Recognition of a bacteriocin immunity protein by a minibinder

A protein surface that mixes hydrocarbon side chains with amides and exposed backbone poses a double problem: a partner must cover the nonpolar patches while compensating any polar group it takes out of water. The site considered here, formed by helices and loops of a bacteriocin immunity protein from Lactobacillaceae, is such a surface. All structures and verdicts on binding below come from computation, not from experiment.

Target sequence: MTFKKPDADWLHDSLSELLSNNIISDTEKSIFVSAKKALEKTKNDRSVVSLLKSQLTPLAINQKLTAVSVQFFNELSQRYIGPTGIGGRDVLFNI

Starting binder, 92 residues: DRREIRFRADGNRFEVEIDGNRVRARARIRDGNEFRLDARVPRDFDFDEIFRFRFDEDQGLFFLTFRDRDGNYLLVIFDLRRFRAYVIFIPQ

Structure prediction before any mutation:
Amino acid sequence: MTFKKPDADWLHDSLSELLSNNIISDTEKSIFVSAKKALEKTKNDRSVVSLLKSQLTPLAINQKLTAVSVQFFNELSQRYIGPTGIGGRDVLFNI
Amino acid sequence: DRREIRFRADGNRFEVEIDGNRVRARARIRDGNEFRLDARVPRDFDFDEIFRFRFDEDQGLFFLTFRDRDGNYLLVIFDLRRFRAYVIFIPQ
């Protein structure tokens, strides 16, 4: 199993990179700026991801994502598996 | 239960195969380049319809959106400039 950066650190770094080094739409920029600010303020990555998924989903379904946002949303959905758009990692409880 | 869909757009060929929770995407670009993705999604997906598709020529992206009977979406996206495919599962 490949070692991965903790998800909250990954999320913060990814949002910073999207905003700094990429061409994104005005809508995407607004979403990512708000998410980064919320993450820095609350430190609650699950809450921030829930909002990110809810805001990015209509862009994805309507096929309005830029290439870098597609890549980001793909990785986000792999790291944070949620059935209702509420963020957070799926946790299997073995009894 | 294997499902396979093939598309042609602007001289490119695209193929998506969905077998349970396994998604295989393939593209052959008009210039001869080929790329593929073999990915798993969190649960089995059996689409009811192809909800939408679009070719974004400015970005070189081909979007495919499938929807199942439960309202879940599976997106398969081909990036013709970076030669990558992505799969995004969006639960209800």
């Amino acid at each position: 199993m490949t070692f991965k950066k903790p998800d909250a650190d990954w999320l913060h770094d990814s949002l910073s990179e999207l905003l700094s080094n990429n061409i994104i739409s005005d809508t995407e920029k607004s979403i990512f700026v708000s998410a980064k600010k919320a993450l820095e303020k609350t430190k609650n990555d699950r809450s921030v991801v829930s909002l990110l998924k809810s805001q990015l989903t209509p862009l994805a379904i309507n096929q309005k994502l830029t290439a870098v946002s597609v890549q980001f949303f793909n990785e986000l959905s792999q790291r944070y598996i949620g059935p209702t758009g509420i963020g957070g990692r799926d946790v299997l409880f073995n009894i | 239960d294997r499902r396979e869909i093939r598309f042609r757009a602007d001289g490119n060929r695209f193929e998506v195969e969905i077998d349970g929770n396994r998604v295989r995407a393939r593209a052959r670009i008009r210039d001869g380049n080929e790329f593929r993705l073999d990915a798993r999604v969190p649960r089995d997906f059996d689409f009811d319809e192809i909800f939408r598709f679009r070719f974004d020529e400015d970005q070189g992206l081909f979007f495919l959106t499938f929807r199942d009977r439960d309202g879940n979406y599976l997106l398969v996206i081909f990036d013709l400039r970076r030669f990558r495919a992505y799969v995004i599962f969006i639960p209800q």

The binder lays strands 5 to 8 and nearby loops against the target, chiefly between target T57 and N74. Every edit is made in the binder, and residues belong to the binder unless marked as the target's. Each variant is built from and compared with the template, the best design so far, which is initially the starting binder. Edits carry forward only when a variant becomes the template.

Variant 1. The pair F63T and I90L is predicted to be strongly deleterious. On strand 6, threonine still meets target Q63, while on strand 8 leucine keeps target T57 and F73 and adds target I61. Elsewhere, R52 no longer rests against target Q63, and Q59 loses its hydrogen bond to the backbone of target L65. These indirect losses may outweigh the added contact, but neither edit can be blamed alone.

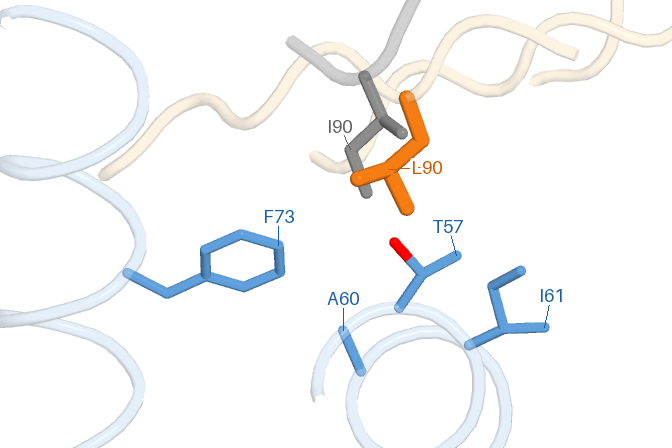
I90L beside target T57, A60, I61 and F73, with the old side chain in gray, the new one in orange and target residues in blue. Here and below, any dashes link polar atoms that lie close in one sampled model; the discussion ignores those that don't recur across predictions.

Variant 2. I77F, on strand 7, is predicted to be neutral, and the template stands. The aromatic ring covers target V70 as isoleucine does, although the pose shifts. The position appears to accept a larger hydrophobic group without profiting from it.

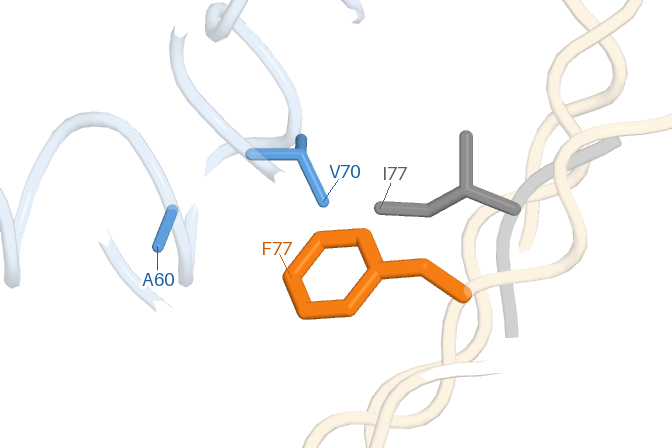
I77F with target A60 and V70.

Variant 3. With Y73F and L75T, both on strand 7, the binder underperforms badly in silico. Phenylalanine retains the contact with target I61, but threonine only grazes target A60, which leucine covers. The binder shifts and I90 reaches target I61, while P42 leaves target I81 and two hydrogen bonds disappear: Q59 to the target L65 backbone, and the V87 backbone to target N74. Lost nonpolar cover at position 75 is a plausible cause, though it is not isolated.

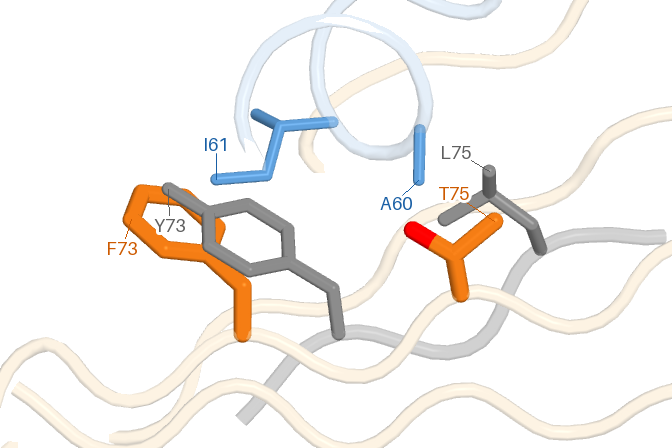
L75T and Y73F near target A60 and I61.

Variant 4. L61Y is predicted to be severely deleterious. In the template, this strand 6 leucine lies against target A67; with tyrosine, the complex cannot be modelled reliably. A phenol ring may be too large for the space, but there are no trustworthy new contacts to confirm this.

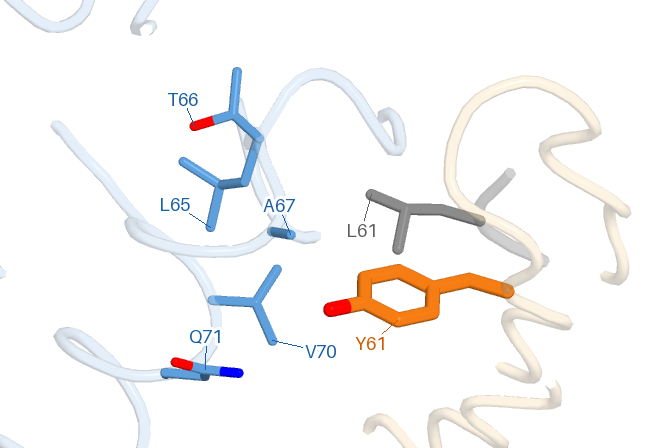
L61Y amid target L65, T66, A67, V70 and Q71.

Variant 5. Adding a hydroxyl through F89Y gives a variant that underperforms in silico. The strand 8 ring trades a glancing contact with target S77 for equally faint ones with target I86 and G87. In the shifted pose, I90 gains target I61 and P91 gains target G85, but the same P42, Q59 and V87 interactions vanish as in variant 3. The cost probably lies in this repositioning.

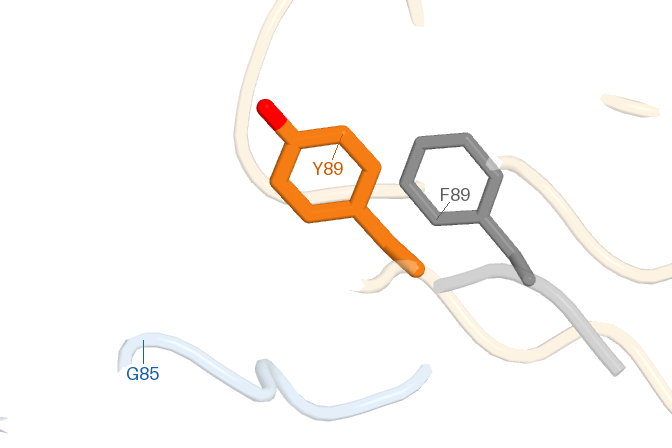
F89Y next to target G85.

Variant 6. The loop edit R43A is predicted to be deleterious. Neither arginine nor alanine holds a steady contact with the target, so local contacts do not explain the result. The pose nevertheless moves, again sacrificing those P42, Q59 and V87 interactions, which suggests an indirect effect through the loop.

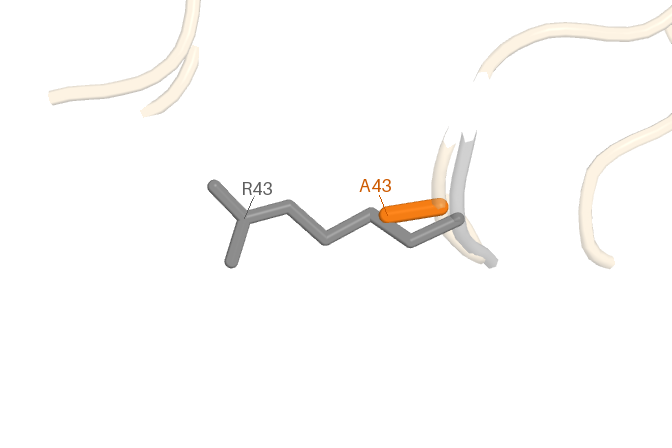
R43A, with the old binder laid onto the new pose and no target residue near enough to draw.

Variant 7. A variant carrying Q59Y and Q92Y underperforms in silico. From its loop, Q59 hydrogen-bonds to the backbone of target L65 and A67; tyrosine preserves only the packing against target T66. Y92 gives up a faint touch on target P83, and neighbouring P91 also loses that residue. The missing hydrogen bonds are a likely cost, although either edit may contribute.

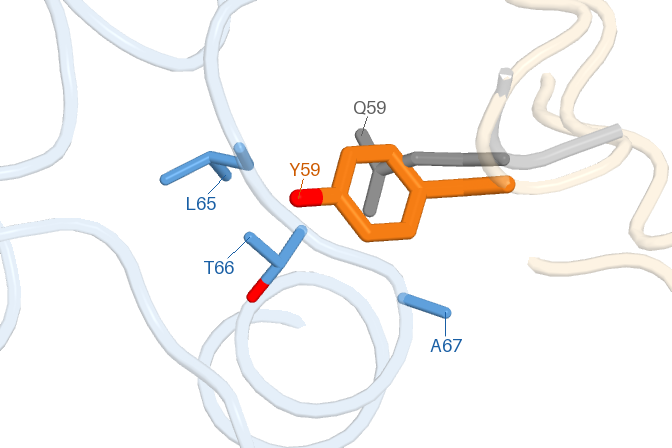
Q59Y alongside target L65, T66 and A67.

Variant 8. L75M is predicted to be strongly deleterious. Methionine sits against target A60 just as leucine does, so the contacts alone offer no explanation, although the pose shifts. Read with variant 3, the result suggests that the site favors the size and branched shape of leucine, which neither a flexible thioether nor a short polar group reproduces.

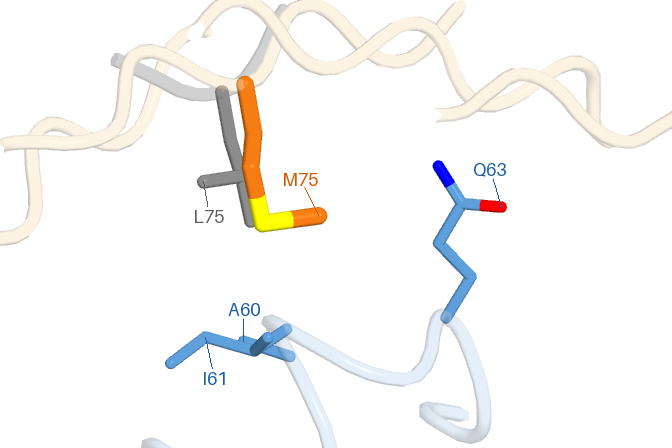
L75M with target A60, I61 and Q63.

Variant 9. Together, F53Q and F63L are predicted to be deleterious. Position 53, on strand 5, only brushes target Q63 before and after. L63 keeps its packing on that target residue and adds a backbone hydrogen bond to it. The binder moves, however, and the P42, Q59 and V87 losses of variant 3 recur, apparently outweighing the new bond.

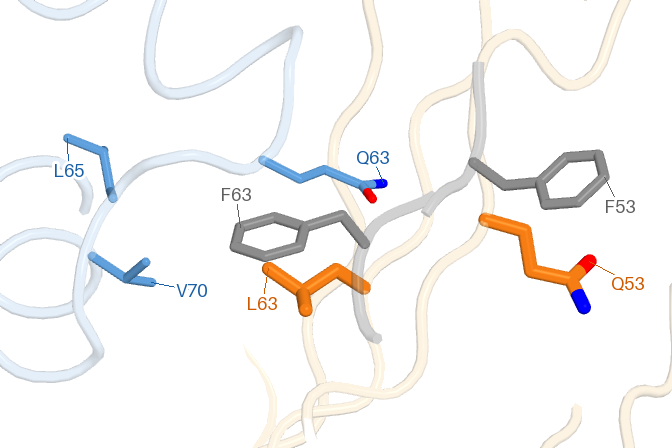
F63L and F53Q near target Q63, L65 and V70.

Variant 10. The combination of R54Q and F63S underperforms in silico. Replacing the loop arginine removes a positive charge near target K64, which should ease repulsion, but the backbone hydrogen bond from position 54 to target Q63 is lost too. Both new side chains still touch target Q63, whereas R52 stops packing there. Any electrostatic relief seems too small to pay for the pair.

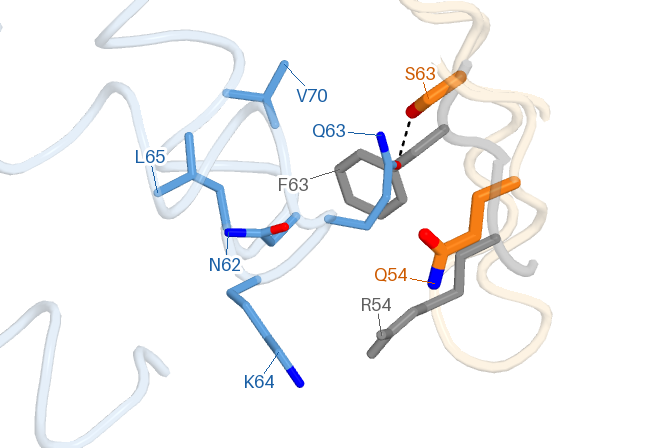
R54Q and F63S with target N62, Q63, K64, L65 and V70.

Variant 11. F63Q is predicted to be beneficial, and this variant becomes the template. Binder Q63 retains the contact with target Q63 and adds a hydrogen bond to the backbone of target A60, which a phenyl ring cannot supply. Nearby, T65 bonds to the backbone of target I61, and L75 gains contact with that residue. Satisfying the target's backbone probably explains the gain. The bonds from Q59 to target L65 and from V87 to target N74 are lost here too, so their loss alone need not spoil a design.

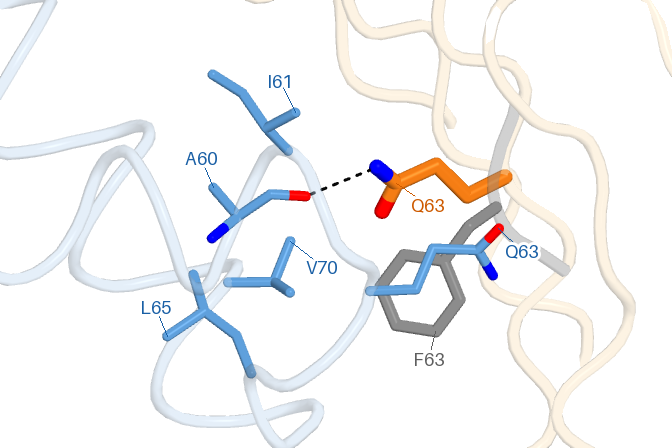
F63Q among target A60, I61, Q63, L65 and V70.

Variant 12. P42Y is predicted to be neutral and is not retained. In the new template, this loop proline has no steady partner, whereas tyrosine reaches target I81. The added contact may be too peripheral to matter, or may be offset by the loss of proline's rigidity.

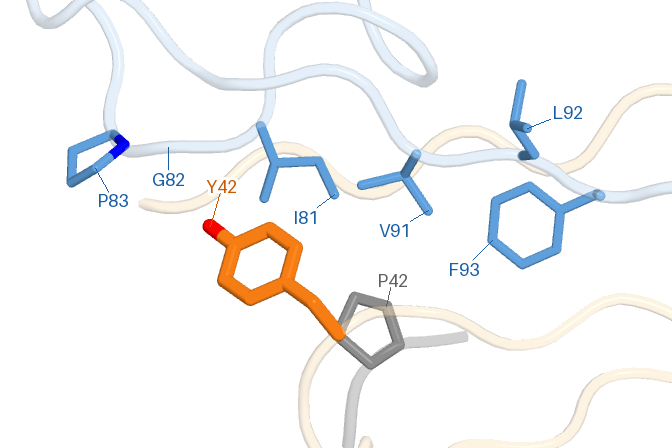
P42Y with target I81, G82, P83, V91, L92 and F93.

Variant 13. With Q63N and Y73L, the binder underperforms by a wide margin in silico. Asparagine keeps the bond to the target A60 backbone, and leucine still meets target I61. Yet F51 and L75 both lose target I61, and T65 loses its bond to that residue's backbone. The shorter amide, the missing ring or both may loosen the surrounding fit.

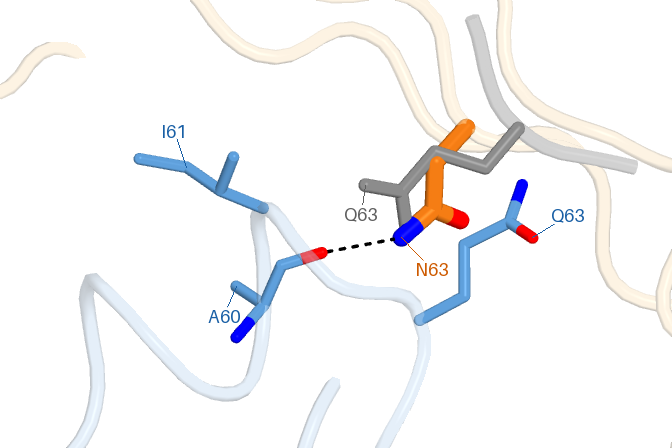
Q63N beside target A60, I61 and Q63.

Variant 14. R43M with Y73H outperforms the template in silico, and both edits join F63Q in a new template. Methionine, like arginine, makes no steady target contact, and histidine takes over tyrosine's place against target I61. F51 leaves that residue, but binder Q63 gains a hydrogen bond to its backbone, and F53 settles against target N62 and Q63. The smaller ring may let the sheet seat more closely, although an indirect contribution from M43 cannot be excluded.

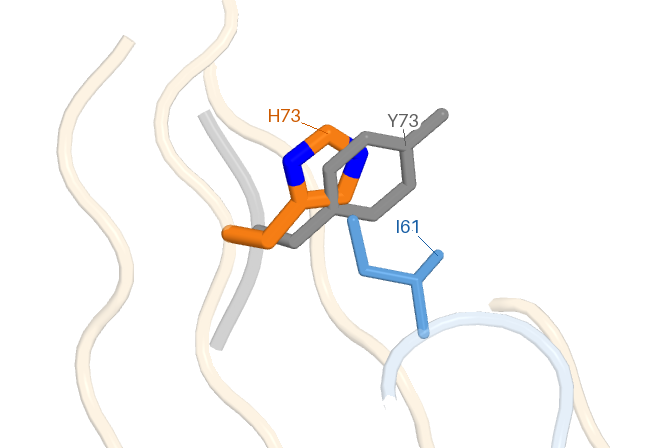
Y73H against target I61.

Variant 15. Q59E and I90L are jointly predicted to be strongly deleterious. In the template, Q59 touches target T66 and bonds to the target A67 backbone, while I90 covers target T57, I61 and F73. The variant yields no dependable pose for comparison. Glutamate adds charge and removes a hydrogen-bond donor, and I90L also occurs in the poorly performing variant 1, so both edits are suspect.

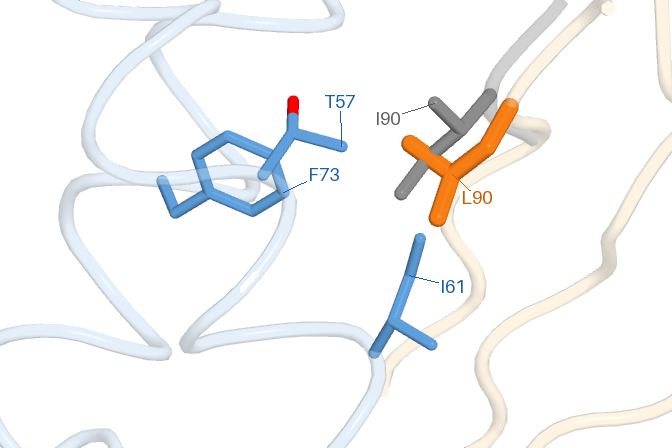
I90L with target T57, I61 and F73, the variant being laid onto the earlier design's pose.

Variant 16. The variant bearing P42V and F62Y underperforms markedly in silico. P42, which now rests on target F93, gives way to a valine that merely skims target R89, and position 62 on strand 6 loses its faint contact with target Q63. As the pose shifts, F51 regains target I61 and R54 packs against target Q63, but the F53 contacts and the hydrogen bond gained in variant 14 disappear. Undoing that arrangement plausibly accounts for the decline, whichever edit causes it.

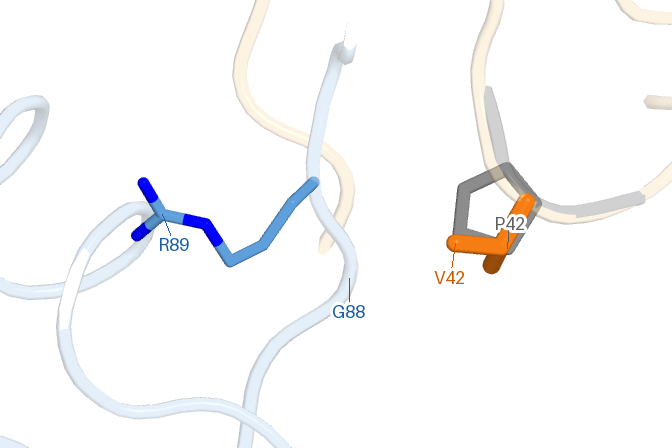
P42V near target G88 and R89, with the old binder laid onto the new pose.

The best design is variant 14, which carries R43M, F63Q and Y73H. It far outperforms the starting binder in silico, and its interface is modelled with confidence.

Final binder: DRREIRFRADGNRFEVEIDGNRVRARARIRDGNEFRLDARVPMDFDFDEIFRFRFDEDQGLFQLTFRDRDGNHLLVIFDLRRFRAYVIFIPQ

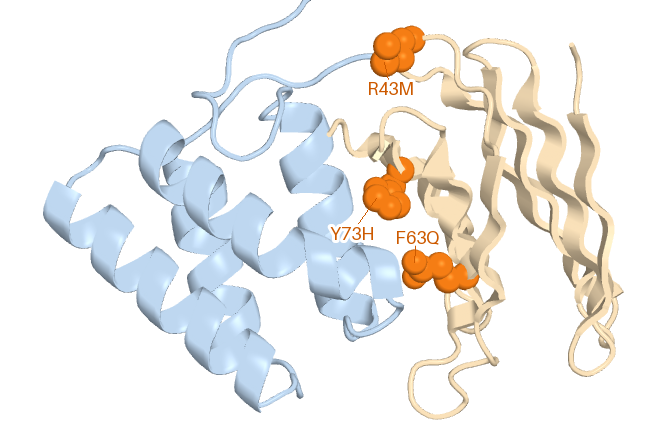
The whole final complex, with the target in pale blue, the binder in pale orange and side chains that differ from the start as orange spheres.

The predictions favor a binder that offers hydrogen bonds to the target's backbone and surrounds them with well-fitted packing. The clearest preference is for glutamine at position 63, which bonds to the backbone of target A60 and I61, supported by T65. Q59 provides another anchor at the backbone of target A67. Around these, the favored design places leucine at 75 over target A60 and I61, a compact histidine ring at 73 (tested only with M43), and phenylalanine at 53 against target N62 and Q63. L61 covers target A67, and I90 spans target T57, I61 and F73. Y86 and I88 cover target V70, Q71, F73 and N74, although alternatives there are untested.

The same predictions disfavor tyrosine at 61, methionine at 75 and, on evidence from paired edits only, replacing Q59 or I90. Added aromatic bulk at 42 or 77 brings no expected gain. Positions with little direct contact, such as 43 and 89, also call for care, because an edit there can shift the whole modelled interface.